Student: The target is an antibiotic biosynthesis monooxygenase from Alphaproteobacteria: MSGLVITVDFTIKPGCMSAFRQLMDANAIASCRDEPGCRRFDVLVPADDADRIFLYEIYDDRAAFEAHLKSPHFIRFDRDSADLVLDKRVAQFTLACEGSRT

The starting design is an 80-residue minibinder: QDFGRHDIFGEYYLRAAEIIRERGILDPSFGQSWRRRPDGSATFTLDLPGHPELAREIERLLDRLFEEYRRRRERLARAR

Predicted structure:
Amino acid sequence: MSGLVITVDFTIKPGCMSAFRQLMDANAIASCRDEPGCRRFDVLVPADDADRIFLYEIYDDRAAFEAHLKSPHFIRFDRDSADLVLDKRVAQFTLACEGSRT
Amino acid sequence: QDFGRHDIFGEYYLRAAEIIRERGILDPSFGQSWRRRPDGSATFTLDLPGHPELAREIERLLDRLFEEYRRRRERLARAR
């Protein structure tokens, strides 16, 4: 049981990052808290681009990701952030190896 | 309850995934992108490796569906 990795690359309207982050951070916290199938939801800030956000997400499988898309916290995020976003690019991967931890 | 109203990613993904499964394609590697247009609407692009013609067909079907729901919402808003 390997897992499904989702990555998201957002381009945010200039001047909207603070508002976007409020919505995104709440979505990330609720995803890990309320979804049994969400293993990880990281919000990443690129070092040299003030208007981009990158997400790294891990779900148990595709059904778990689809449950995320139907969740109240995601629906609120998706609805409320739409006018703040210029571009959203999503990719999917199978988690082939998760590096060991000590 | 704006059932099916969306120029948003989640609903597009779910409907695209459903169509892809019905065609027997279960590869989870398809990509999706979303871009806001100057008129406030959104453009969704589907990347389905090995099936570019199906990807274009799905895009056309979903664009029509979401455009119809957008027009219905605008009519309701203007009637107010």
């Amino acid at each position: 049981m390997s897992g499904l990795v989702i990555t998201v690359d957002f381009t945010i309207k200039p001047g909207c990052m603070s508002a976007f982050r409020q919505l995104m951070d709440a979505n990330a916290i609720a995803s890990c808290r309320d979804e049994p199938g969400c293993r990880r939801f990281d919000v990443l800030v690129p070092a040299d681009d003030a208007d981009r956000i990158f997400l790294y997400e891990i779900y148990d499988d595709r059904a778990a990701f689809e449950a995320h898309l139907k969740s109240p916290h995601f629906i609120r995020f998706d609805r409320d952030s739409a006018d703040l976003v210029l571009d959203k690019r999503v990719a999917q991967f199978t988690l082939a190896c998760e590096g060991s931890r000590t | 309850q704006d059932f099916g109203r969306h120029d948003i990613f989640g609903e597009y993904y779910l409907r695209a995934a459903e169509i892809i499964r019905e065609r027997g394609i279960l590869d989870p590697s398809f990509g999706q992108s979303w871009r806001r247009r100057p008129d406030g609407s959104a453009t969704f692009t589907l990347d389905l490796p090995g099936h570019p013609e199906l990807a274009r067909e799905i895009e056309r079907l979903l664009d029509r569906l979401f455009e119809e729901y957008r027009r219905r919402r605008e009519r309701l808003a203007r009637a107010r």

How does it sit on the target?

Tutor: The binder's first helix lies against a helical patch that includes the target's Phe65, Leu69 and Asp78. Its first strand pairs with a target strand, forming backbone hydrogen bonds to Leu86, Lys88 and Val90. All structures and binding outcomes here are computed predictions, not measurements.

Student: Suppose the first step introduces the replacement L14Y. What happens to binding?

Tutor: It is predicted to weaken. Leu14, in the binder's first helix, nestles against the target's Glu66, Leu69 and Lys70. With tyrosine there is no reliable bound arrangement, perhaps because the ring is too bulky. The start remains the incumbent, the best design so far.

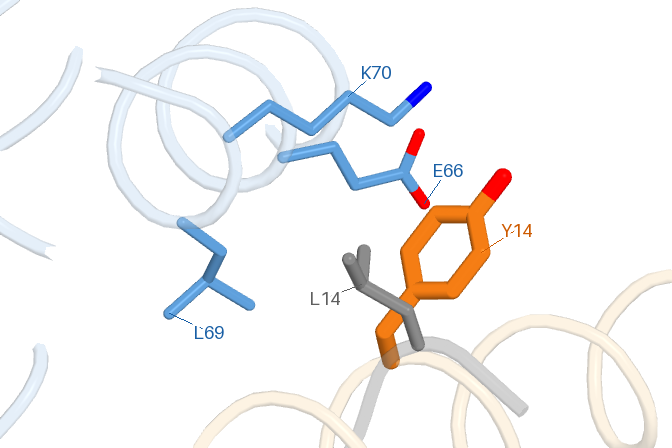
L14Y beside target Glu66, Leu69 and Lys70, with the old side chain gray, the new one orange and target residues blue. Here and below, any dashes link polar atoms that lie close in one sampled model; the text goes by what most predictions agree on, which may be fewer bonds.

Student: If Y13E/L14Y/R36E were the only difference from the incumbent, would binding remain the same?

Tutor: No, it is predicted to fall sharply. The binder's Tyr13 hydrogen-bonds to target Arg62 and rests on Phe65 and Leu69, while its strand residue Arg36 forms a salt bridge with target Asp83. The variant cannot be placed with confidence. Glutamates plausibly suit neither the hydrophobic patch nor the acidic partner, though their effects are mixed with that of L14Y.

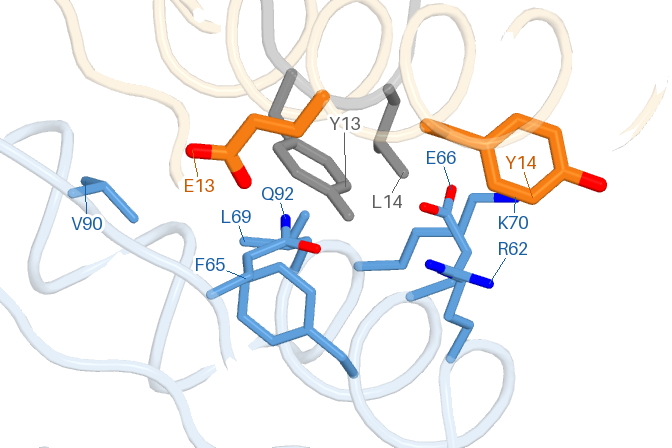
Y13E/L14Y near target Arg62, Phe65, Glu66, Leu69 and Lys70.

Student: If Q32L were made, would binding suffer?

Tutor: No, predicted binding improves greatly, and this becomes the incumbent. Either residue at this strand position makes the same backbone hydrogen bond with target Val90, and elsewhere binder Ile8 gains contact with target Arg79. These contacts hardly explain so large a gain; leucine may help the binder's strand settle into place.

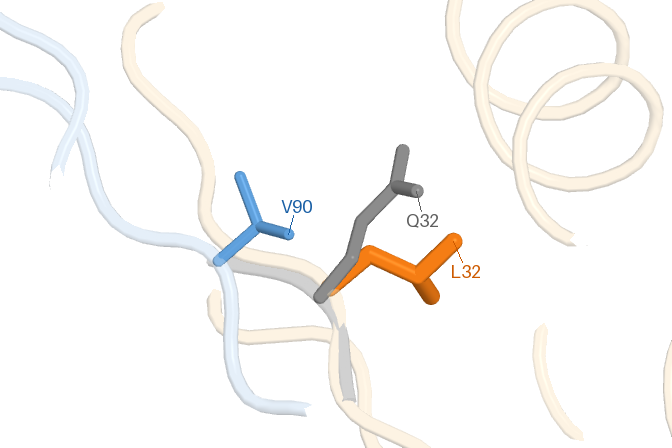
Q32L beside target Val90.

Student: Is P28F expected to increase affinity?

Tutor: No, little change is expected, so it is not kept. Phenylalanine preserves this binder loop's backbone hydrogen bond to target Arg62 and adds packing against that residue. Meanwhile, binder Tyr13 loses a hydrogen bond to target Gln92, which may offset the addition.

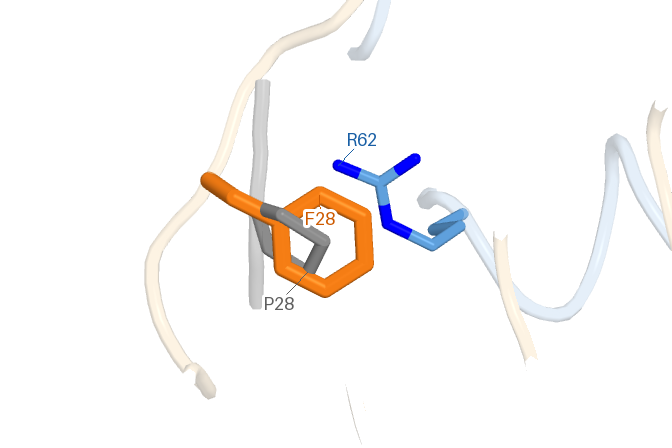
P28F beside target Arg62.

Student: Does G31D/L32F/S33R make the binder stickier?

Tutor: Yes, it is predicted to be stickier, and all three strand replacements carry forward. Asp31 rests on target Ala91, which glycine only grazes, and Phe32 keeps the backbone bond to target Val90. Arg33, like serine, lies against target Arg89, but adds a salt bridge to target Asp87. That attraction may outweigh having two arginines close together, although this step isolates no single replacement.

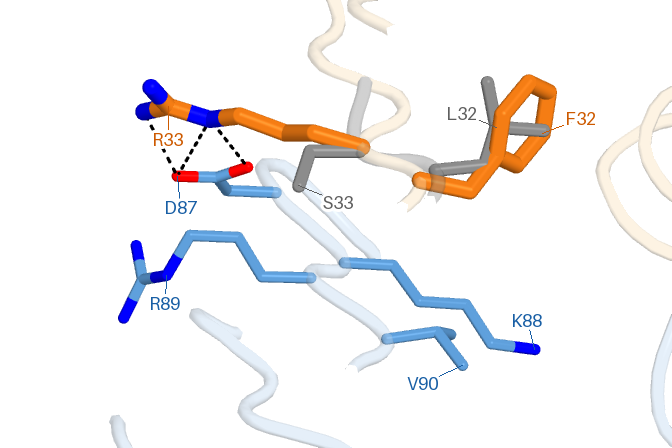
L32F/S33R along target Asp87, Lys88, Arg89 and Val90.

Student: Suppose L14E/D31S were introduced. What would happen?

Tutor: Binding would probably weaken a great deal. The binder's Glu14 forms a salt bridge with target Lys70 but gives up leucine's packing, while Ser31 still touches target Ala91. The binder helix also loses its hydrogen bonds from Gly10 and Tyr13 and its salt bridge from Arg21. A disturbed helix seems the likelier cause, and a new salt bridge need not repay lost hydrophobic contact.

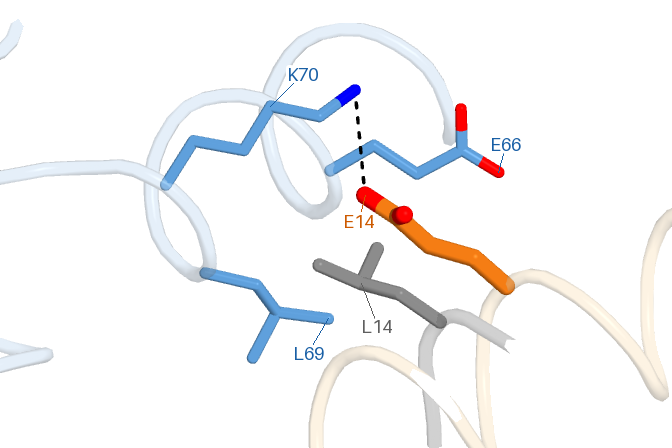
L14E among target Glu66, Leu69 and Lys70.

Student: With P28F/F32L as the only difference from the incumbent, would binding stay the same?

Tutor: No, it is predicted to increase, giving a new incumbent. The binder's Phe28 adds packing on target Arg62, and Leu32 retains the backbone bond to target Val90. Binder Tyr13, Ser29 and Trp34 gain contacts with target Val90, Gln92 and Leu86, respectively. P28F alone is neutral in the earlier background, which hints that leucine matters, but the two could also cooperate.

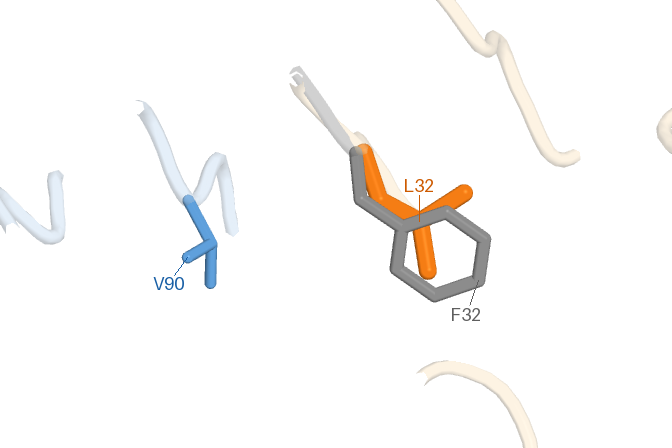
F32L beside target Val90.

Student: Would binding suffer with Y13V/L32M/W34Y?

Tutor: Yes, severely, according to the prediction. The binder's Tyr13 spans target Phe65, Leu69 and Val90, whereas the short valine reaches only Leu69. On the binder strand, Met32 and Tyr34 keep their backbone bonds, but tryptophan's contacts with target Val85 and Leu86 disappear. Reduced hydrophobic coverage is a reasonable explanation for the combined loss.

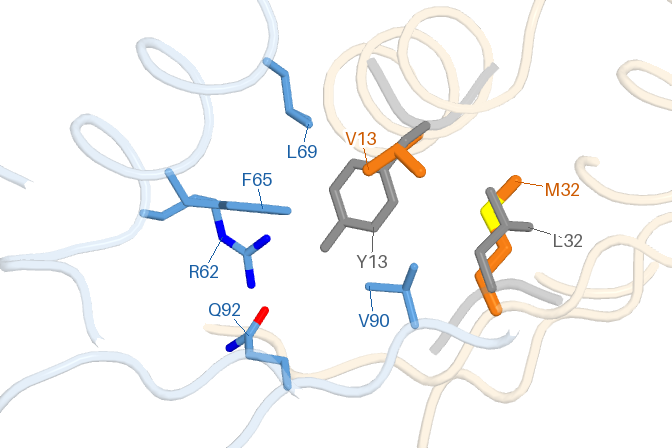
Y13V/L32M near target Arg62, Phe65, Leu69, Val90 and Gln92.

Student: Is F9R/L14M expected to raise affinity?

Tutor: No, a large decrease is expected. Phe9, in the binder helix, lies against target Lys88 and Val90. Arginine gains a salt bridge to target Asp78 and contact with Ala82, but leaves Val90 and brings positive charge close to Lys88. The binder's Met14 also lacks leucine's contact with target Glu66. Either replacement could loosen the helix's fit.

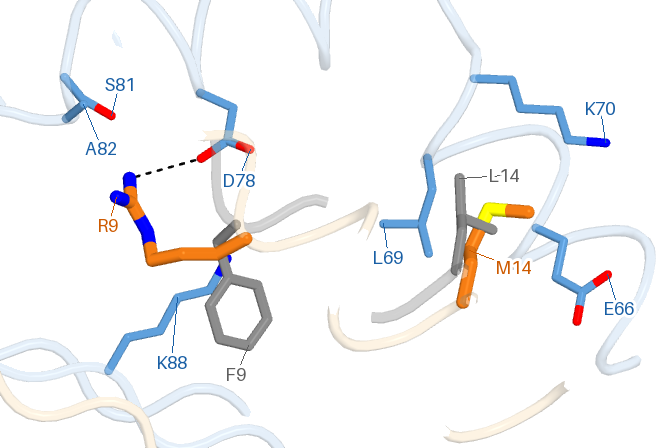
F9R/L14M with target Glu66, Leu69, Lys70, Asp78, Ala82 and Lys88.

Student: Does D2E/R21D/R33P make it stickier?

Tutor: No, it is predicted to be far less sticky, and no dependable complex emerges. The binder's loop residue Asp2 only brushes target Arg79, but its Arg21 and Arg33 form salt bridges with target Glu66 and Asp87. Aspartate could repel Glu66, while proline removes a charge and tends to distort strands. Their shares of the loss cannot be separated.

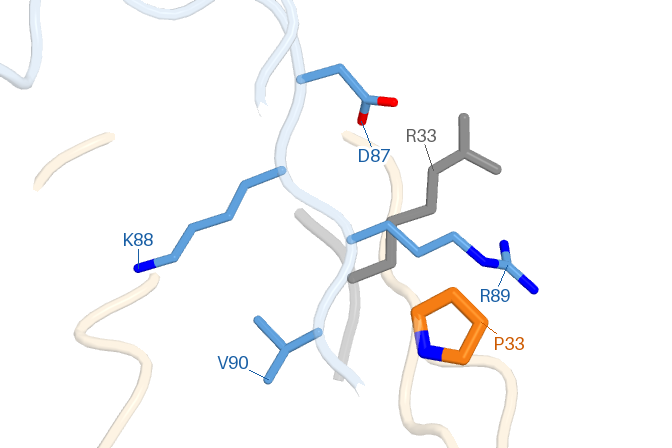
R33P opposite target Asp87, Lys88, Arg89 and Val90.

Student: Suppose the step is D31I. What happens to binding?

Tutor: Probably very little, and the incumbent stays. The binder's Asp31 touches target Ala91 and hydrogen-bonds to the backbone of Gln92. Isoleucine loses that bond but lies against both Arg89 and Ala91 of the target, apparently an even trade.

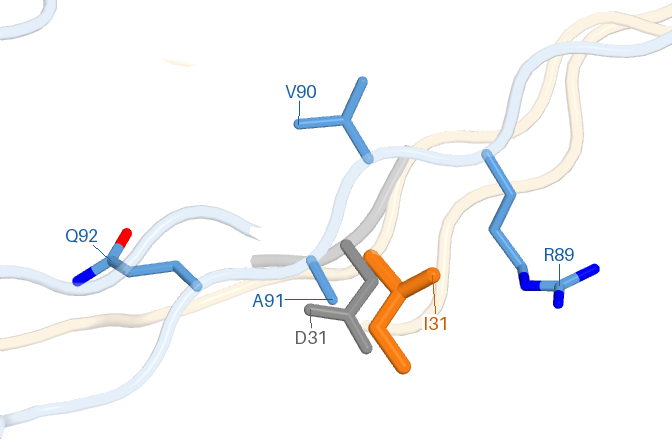
D31I beside target Arg89, Val90, Ala91 and Gln92.

Student: If D7F were the only difference, would binding remain the same?

Tutor: No, it is predicted to increase, and Phe7 joins the incumbent. Asp7, in the loop before the binder's first helix, has no consistent partner, whereas phenylalanine reaches target Ala82. Covering that small nonpolar side chain may explain the gain, even though binder Trp34 loses contact with target Leu86.

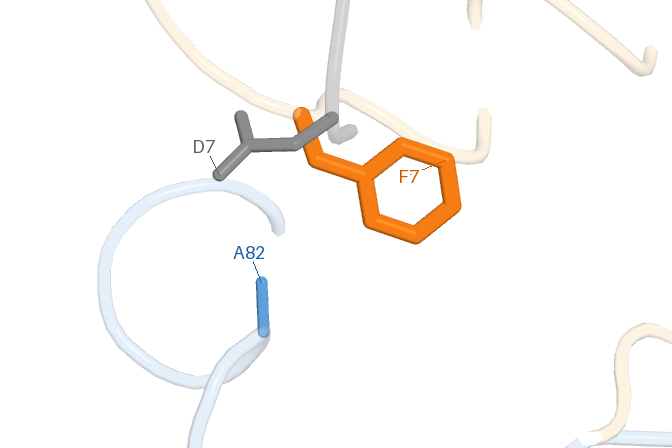
D7F beside target Ala82.

Student: If F30I/D31A were made, would binding suffer?

Tutor: No, it is predicted to hold steady, and the pair is not kept. The binder's loop residue Phe30 scarcely meets the target, while Ile30 makes a backbone hydrogen bond with target Gln92. Binder Ala31 still touches target Ala91, but lacks aspartate's bond to Gln92 and the salt bridge it makes to Arg89 in this incumbent. The changes may cancel, or these contacts may matter little.

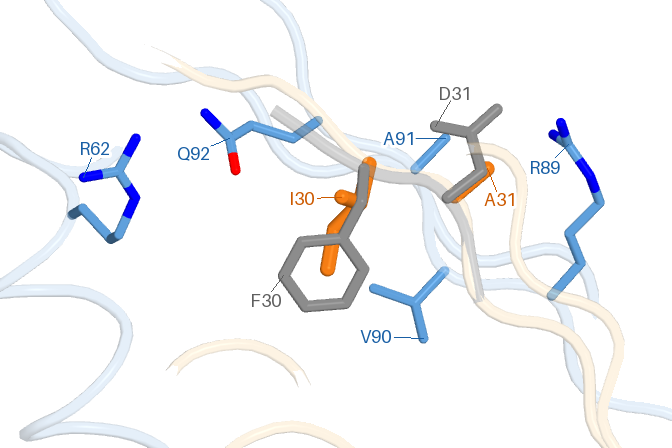
F30I/D31A near target Arg62, Arg89, Ala91 and Gln92.

Student: Is L14I/F28T/R36Y expected to increase affinity?

Tutor: No, a steep drop is expected. The binder's Arg36 side chain pairs with target Asp83, hydrogen-bonds to the backbones of Ala82 and Val85, and leans on Leu86. Tyrosine keeps only the backbone pairing with Leu86. Binder Ile14 loses contact with target Glu66, and Thr28 leaves target Arg62 for Gln92. Losing arginine's network looks costly, but all three may contribute.

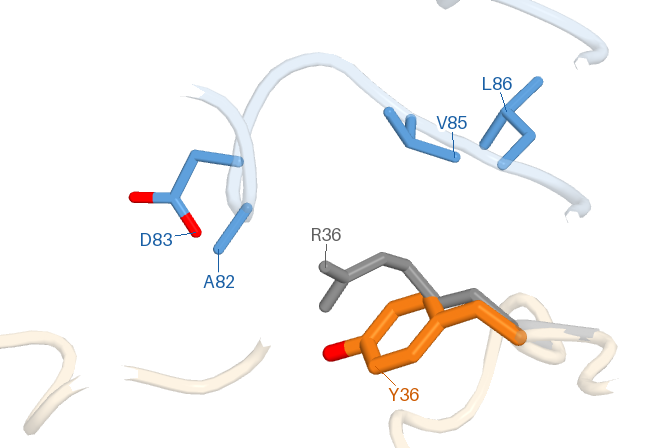
R36Y among target Ala82, Asp83, Val85 and Leu86.

Student: Does F28I/S29H/L32Q make the binder stickier?

Tutor: No, it is modelled as less sticky. Binder Ser29 rests on target Gln92, and histidine adds contact with Phe93 and hydrogen bonds to Arg62 and Thr94. However, binder Ile28 loses the ring's packing on target Arg62. Gln32 keeps its backbone bond but reverses the favorable Q32L replacement, which may outweigh the added contacts.

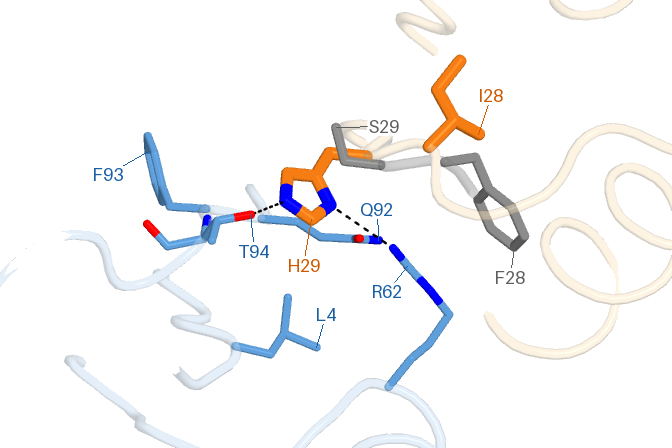
F28I/S29H near target Arg62, Gln92, Phe93 and Thr94.

Student: Suppose D31E were introduced. How would binding respond?

Tutor: It would probably change little, so aspartate stays. The binder's Glu31 keeps the salt bridge with target Arg89 and the contact with Ala91, adding packing on Arg89 while losing the bond to Gln92. This position seems to tolerate varied side chains.

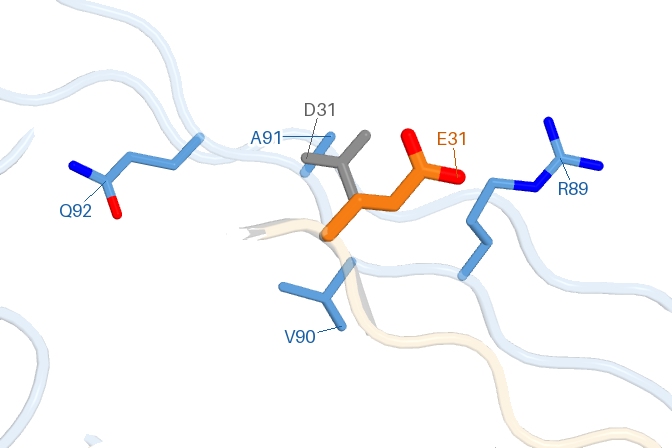
D31E beside target Arg89, Val90, Ala91 and Gln92.

Student: If W34F were the only difference from the incumbent, would binding remain the same?

Tutor: Yes, it is predicted to be about the same, and the incumbent stands. The binder's Phe34 retains the backbone bond with target Lys88 but loses tryptophan's contact with Val85. That contact appears dispensable, which casts some suspicion on Y13V in the Y13V/L32M/W34Y step without isolating it.

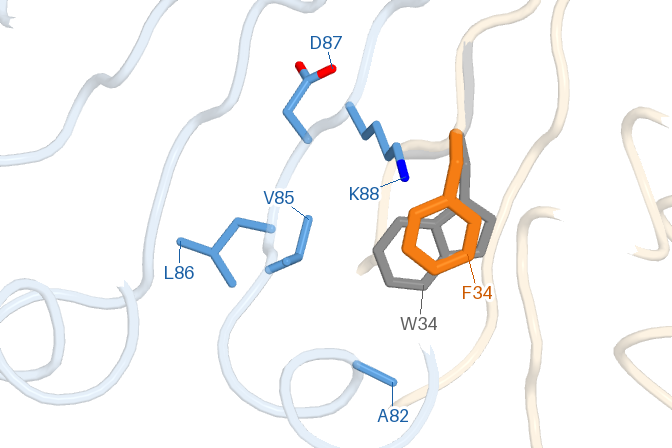
W34F near target Val85, Leu86, Asp87 and Lys88.

Student: Which design comes out best overall?

Tutor: The one carrying D7F/P28F/G31D/Q32L/S33R, which is predicted to bind far better than the start. Its sequence is: QDFGRHFIFGEYYLRAAEIIRERGILDFSFDLRWRRRPDGSATFTLDLPGHPELAREIERLLDRLFEEYRRRRERLARAR

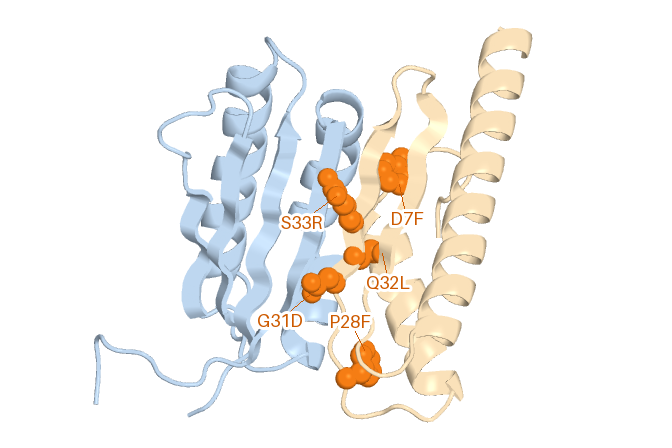
The final complex, with the target pale blue, the binder pale orange and side chains that differ from the start as orange spheres.

Student: What does this target want from a binder?

Tutor: The predictions favor a strand paired with the target's Leu86 to Val90 stretch, beside a helix presenting hydrophobic side chains. On the binder, single replacements support leucine at 32, phenylalanine at 7 and leucine over tyrosine at 14. Combined replacements suggest, less firmly, keeping aromatic rings at 9, 13 and 28, and arginines at 21, 33 and 36 facing the target's Glu66, Asp87 and Asp83.

Binder position 31 accepts acidic or nonpolar side chains, and 34 accepts phenylalanine as well as tryptophan. The predictions disfavor designs that put charge on the helix's hydrophobic face, shrink Tyr13, place proline in the pairing strand or remove those arginines, even when new contacts appear elsewhere.